Editing a helical minibinder against a Campylobacter nucleotidyl transferase domain

The starting design is an 87-residue minibinder that lays its second helix across a polymerase nucleotidyl transferase domain-containing protein from Campylobacter, with its third helix in support.

Target sequence: MLGVTKLGLFGSYAKGKEDAFSDIDIVIETDAKKMVKSLGNPFLVVTFLDDFRKSVSDKFGVLVDICDTTSMSAQIKEELVKGAIYV

Starting design: MEEVIRKMERLELAISRESSDRELRELWREVRRELMKAKLLLRAYRALEEIGGAEEFAAEFRKKEAELRRWYEEKLRRFRRLRRARQ

Co-folded model of the target and the binder:
């Protein structure tokens, strides 16, 4: 994806504990410079990612949360997105 | 923009520690989502400053900062009301 350098699942779906009401938790890492070079508008960078979230939510009929770990320390990342399955 | 993002970070953390209540969890998700979008916007805007062309978006960026300050104050008040109601 455009400037998205990592994409994965975490939370209940990554652990196989999802139910009909479970949110999908998506972890990403991003290269904002690459994204804004491509889109030409920093507000479109945000819109692109939010549209992606909405698209997944619509497709699967559940709420989707995105966690961008780009600026997180390895310790914080491990605590927040433990067990993530990257694609 | 960094100052309001730091305020939003502290608010997100404070709400996360009150996670037992549905309304507080909903507020937490709302703050977390807007915080992620604000951080991405800042990174993209800073990257555009490095590349060149950010001045075209400077007024819109300042407007967004002002919007986030007002939004933050509203969510802080809501958090305090919800927390107080649980005591």

The middle of the second helix covers a hydrophobic patch formed by the target's Pro42, Phe43, Val45, Val46 and Leu49, while binder arginines pair with the target's Asp23, Asp65 and Asp68. All structures and binding outcomes here come from a prediction model rather than from measurement. Each round edits the running best, initially the starting design.

Round 1 makes Met36Ile/Arg43Leu/Leu48Phe/Phe61Trp. The binder's Met36 rests on target Leu49, Ile66 and Asp68, Arg43 bonds to target Thr30 and Asp68, Leu48 meets target Val36 and Pro42, and Phe61 grazes target Phe43. The variant scores far below the running best, with no reliable pose. Losing the arginine's polar bonds is one possible cause.

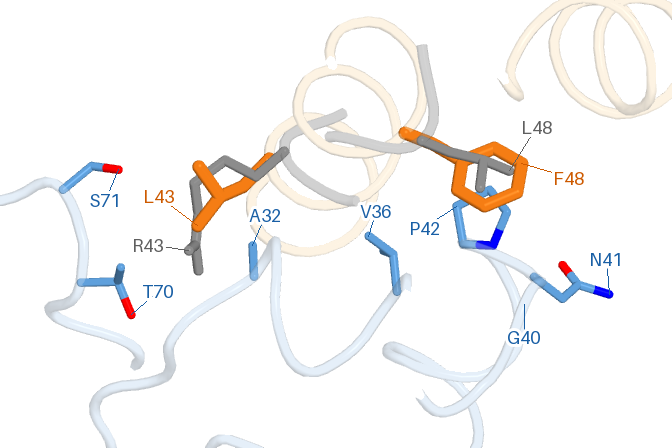
Arg43Leu and Leu48Phe near target Ala32, Val36, Pro42 and Thr70, with old side chains gray, new ones orange and target residues blue. Only one of the repeated predictions is pictured each time, with dashes for its possible hydrogen bonds; the text counts only contacts that most of the models share.

Round 2 tries Lys37Phe/Leu41Arg/Tyr45Trp. These binder positions touch, respectively, the target's Val46 and Asp50, its Pro42, Phe43 and Val46, and its Pro42. The edits are predicted to destabilize the complex severely. The model finds no convincing placement, perhaps because arginine brings charge onto the hydrophobic patch.

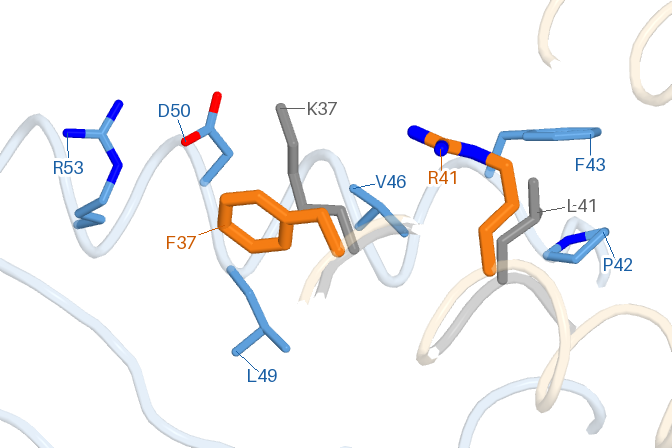
Lys37Phe and Leu41Arg beside target Phe43, Val46 and Asp50.

Round 3 brings Arg33Glu/Leu41Ile/Leu48Val. The binder's Arg33 pairs with target Asp65 but lies against the like-charged target Arg53, and both leucines touch target Pro42. By the model, this variant is less likely to bind. The glutamate pairs with target Arg53 but sits near target Asp50, apparently trading one repulsion for another, and the isoleucine misses the proline.

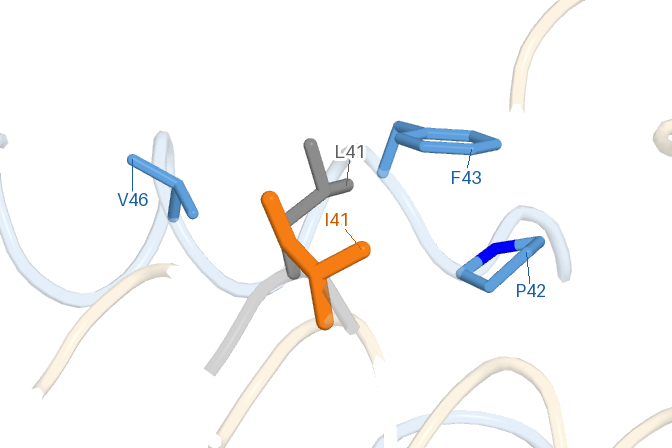
Leu41Ile with target Pro42, Phe43 and Val46.

In round 4, Arg29Asn/Arg33Asn/Ala44Leu replaces the arginines paired with target Asp23 and Asp65, and an alanine against target Pro42 and Val45. The score falls far below the running best, and no dependable pose emerges. Lost salt bridges or crowding at the alanine's site could be responsible.

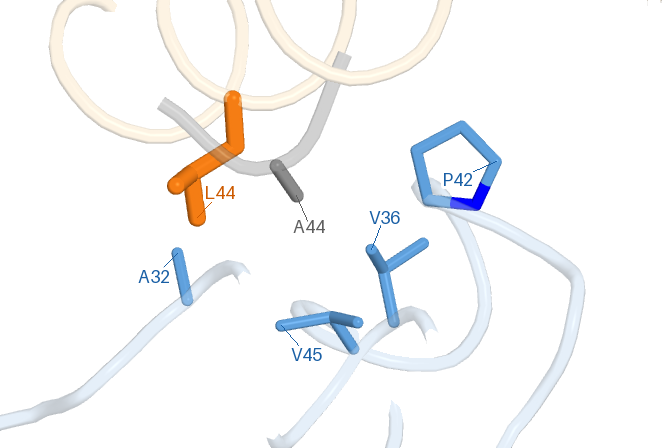
Ala44Leu, overlaid on the earlier pose, near target Pro42 and Val45.

Round 5 tests Arg43Lys/Ala44Tyr/Ala47Leu/Phe61Tyr. The binder's Ala47 touches target Lys33, and the other sites face target Asp68, Pro42 and Phe43, respectively. Binding is far less likely, by the model, which cannot settle on a pose. Enlarging both alanines may hold the helix off the surface.

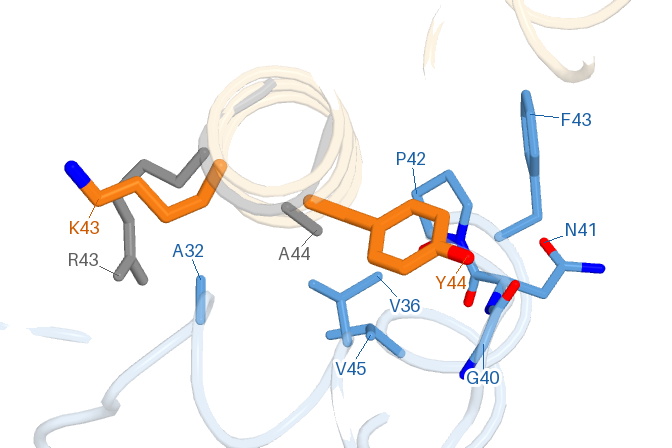
Ala44Tyr and Arg43Lys, overlaid on the earlier pose, near target Ala32, Pro42 and Val45.

Round 6 applies Lys37Glu/Leu41Lys/Phe61Trp, at sites around the target's Phe43, Val46 and Asp50. These edits are predicted to destabilize the complex. The tryptophan reaches target Phe43, but the new glutamate and lysine keep only target Val46. Reduced cover of the patch plausibly contributes.

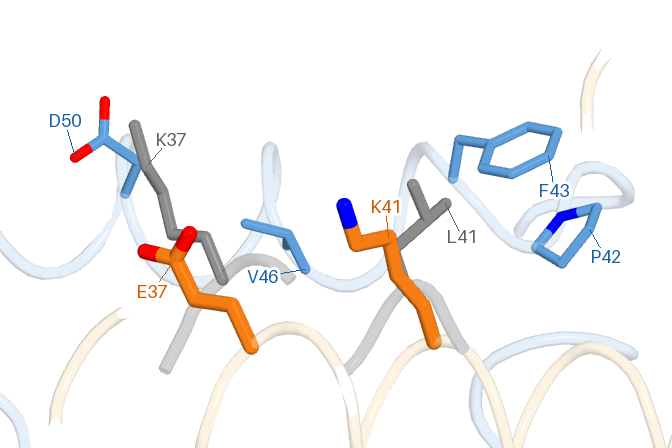
Leu41Lys and Lys37Glu facing target Phe43, Val46 and Asp50.

Round 7 makes Arg32Thr/Leu48Gln/Glu50Arg. The binder's Arg32 pairs with target Asp65, Leu48 lies on target Val36 and Pro42, and Glu50 brushes target Lys33. The variant scores about level with the running best and is not kept. The salt bridge disappears and the new arginine nears the like-charged lysine, while glutamine preserves the leucine's contacts. These sites seem to allow some latitude.

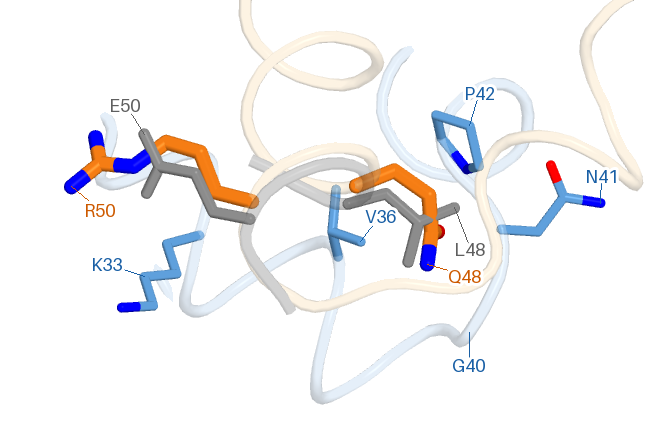
Leu48Gln and Glu50Arg near target Lys33, Val36 and Pro42.

Round 8 tries Arg10Glu/Ile51Ser/Ala59Val. Of these binder residues, only Ile51 steadily touches the target, at its Lys33 and Lys37. Predicted stability is essentially unchanged, so the starting design stays. Serine gives up that packing, suggesting this edge matters little.

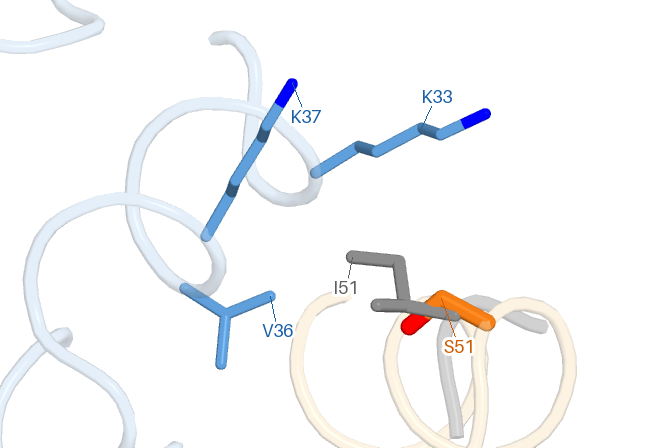
Ile51Ser beside target Lys33, Val36 and Lys37.

In round 9, Arg32Tyr/Ala47Pro/Phe57Arg replaces the partners of target Asp65 and Lys33, and a ring lying on target Asn41, Pro42 and Phe43. The model rates binding much less likely and offers no trustworthy pose. Proline may disrupt the helix, and arginine may substitute poorly for the ring.

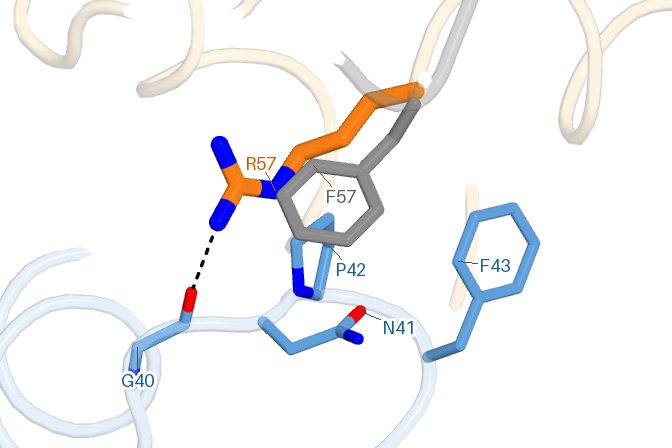
Phe57Arg by target Asn41, Pro42 and Phe43.

Round 10 introduces Leu40Met/Phe61Tyr/Lys64Gln. The binder's Leu40 sits on target Val45, Val46 and Leu49, while the other sites border target Phe43. The edits are predicted to stabilize the complex, and this becomes the running best. Methionine keeps the leucine's contacts and reaches target Asp68, while tyrosine and glutamine behave much like their predecessors. The longer, flexible side chain may fit better, though no variant isolates it.

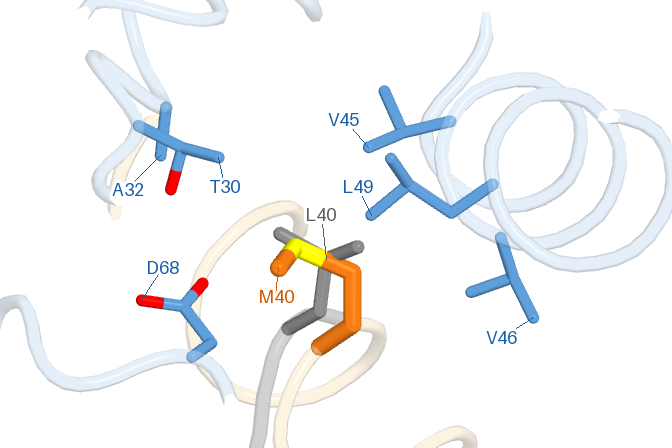
Leu40Met among target Val45, Val46, Leu49 and Asp68.

Round 11 makes Glu12Asp/Arg33His/Met36Glu/Gln64His. In the running best, the binder's Glu12 has no steady partner, Arg33 lies against target Arg53, Met36 against target Ile66, and Gln64 against target Phe43. The variant scores above the running best and replaces it. The binder's His33 still touches target Arg53 and hydrogen-bonds to target Asp65 and the backbone of target Val64. Its Glu36 bonds to the backbone of target Asp68, His64 stays on target Phe43, and Arg32 gains a salt bridge to target Asp23. Relieved repulsion and bonds to the strand backbone may together explain the gain.

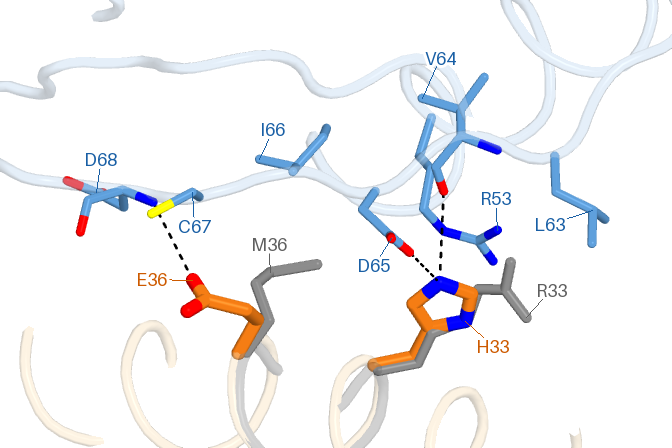
Arg33His and Met36Glu along target Arg53, Val64, Asp65 and Asp68.

Round 12 tests Arg32Thr/Arg43Asn/Ala47Trp/Phe57Asn. The arginines hold target Asp23, Asp65, Thr30 and Asp68, the alanine meets target Ala32 and Lys33, and the ring covers target Asn41 and Pro42. Strong destabilization is predicted, without a credible pose. The threonine was tolerated earlier, so the other edits are likelier causes.

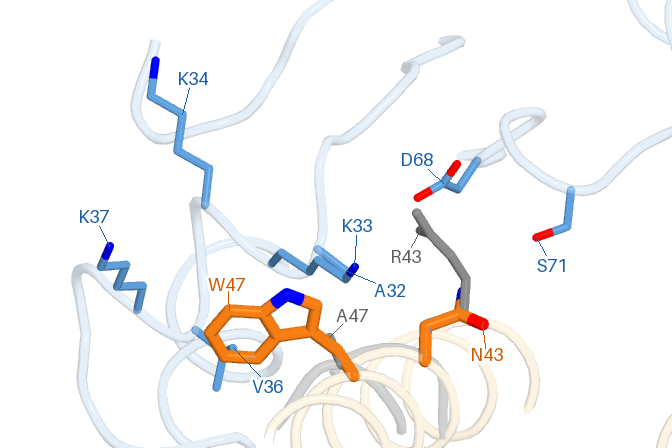
Arg43Asn and Ala47Trp, overlaid on the earlier pose, near target Ala32, Lys33 and Asp68.

Round 13 applies Arg32Asn/Glu50Gln/Phe57Leu/Tyr61Leu. The binder's Glu50 now pairs with target Lys33 and its Tyr61 grazes target Phe43, while the other sites are as just described. This design scores far below the running best. The pose shifts, the edited sites lose their salt bridges, and the binder's Met40 and Leu41 leave target Val46. Smaller side chains on the third helix may brace the interface less well.

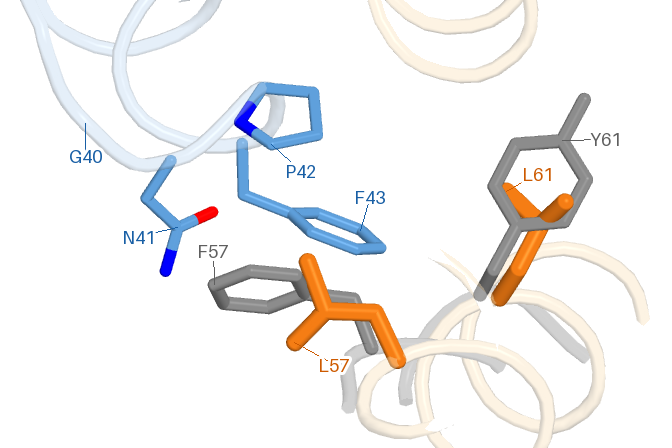
Phe57Leu and Tyr61Leu near target Asn41, Pro42 and Phe43.

In round 14, His33Phe/Leu48Phe/Phe57Trp changes the histidine bonded to target Val64 and Asp65, and the leucine and phenylalanine on target Pro42. By the model, the result is far less likely to bind. The new rings add packing on target Gly40 and Phe43, but the histidine's hydrogen bonds vanish. Extra bulk seems a poor exchange for them.

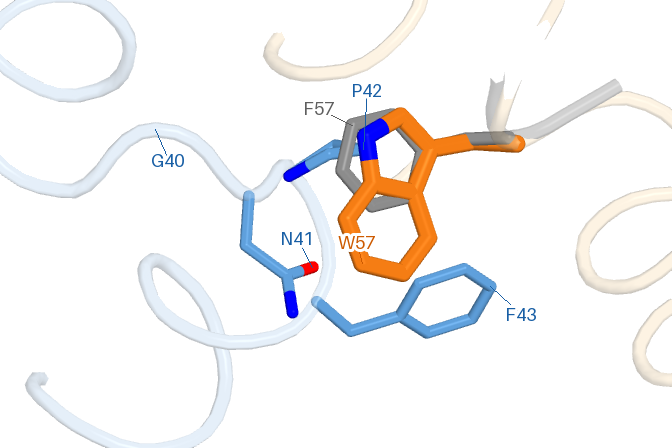
Phe57Trp over target Asn41, Pro42 and Phe43.

Round 15 brings Arg29Lys/Arg32Leu/Leu41Asn/Tyr61His. Both arginines pair with target Asp23, the leucine covers target Pro42, Phe43 and Val46, and the tyrosine skims target Phe43. A large destabilization is predicted. Neither arginine's replacement holds a steady contact, and asparagine misses the proline. Charge alone appears insufficient at binder position 29.

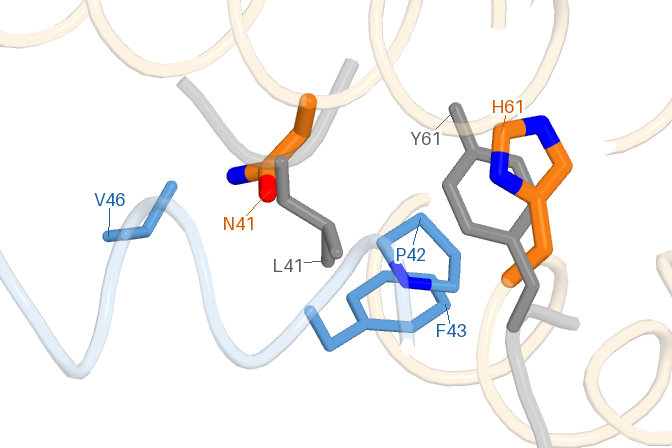
Leu41Asn and Tyr61His beside target Pro42, Phe43 and Val46.

Round 16 makes Arg29Met/Arg43Leu/Tyr61Phe. The binder's Arg29 engages target Asp23 and Leu63, Arg43 bonds to target Thr30 and Asp68, and Tyr61 borders target Phe43. The variant scores far below the running best. Methionine keeps only target Leu63 and leucine only target Ala32, so the lost polar bonds probably matter.

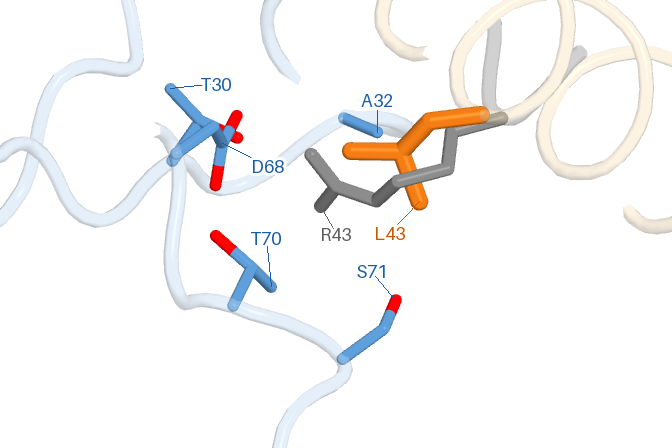
Arg43Leu near target Thr30, Ala32, Asp68 and Thr70.

The best design overall is that of round 11, which scores above the start and has a confidently predicted interface. It carries Glu12Asp/Arg33His/Met36Glu/Leu40Met/Phe61Tyr/Lys64His.

Final design: MEEVIRKMERLDLAISRESSDRELRELWREVRHELEKAKMLLRAYRALEEIGGAEEFAAEYRKHEAELRRWYEEKLRRFRRLRRARQ

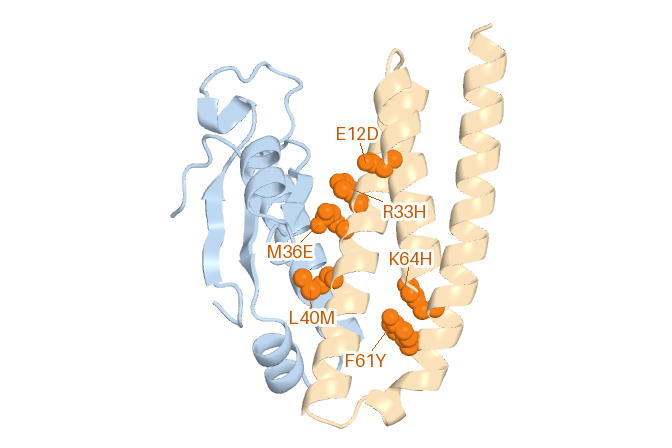
The final complex, with the target pale blue, the binder pale orange and side chains that differ from the start as orange spheres.

For this target, the predictions favor a hydrophobic center flanked by polar bonds, although edits came in groups and individual roles remain inferences. On the binder, they favor Met40, Leu41 and Phe57 over the patch around target Pro42 and Val46, with small alanines at 44 and 47. They favor arginine at binder positions 29 and 43, facing target Asp23 and Asp68, where even lysine appeared only in much poorer designs. Along the target's strand, they favor hydrogen-bonding side chains such as the binder's His33 and Glu36. Binder position 51 looks more forgiving, as does 32 in the starting design. The predictions disfavor polar or charged residues at binder position 41, bulk at 44 and 47, phenylalanine at 48, and trading polar bonds for hydrophobic packing.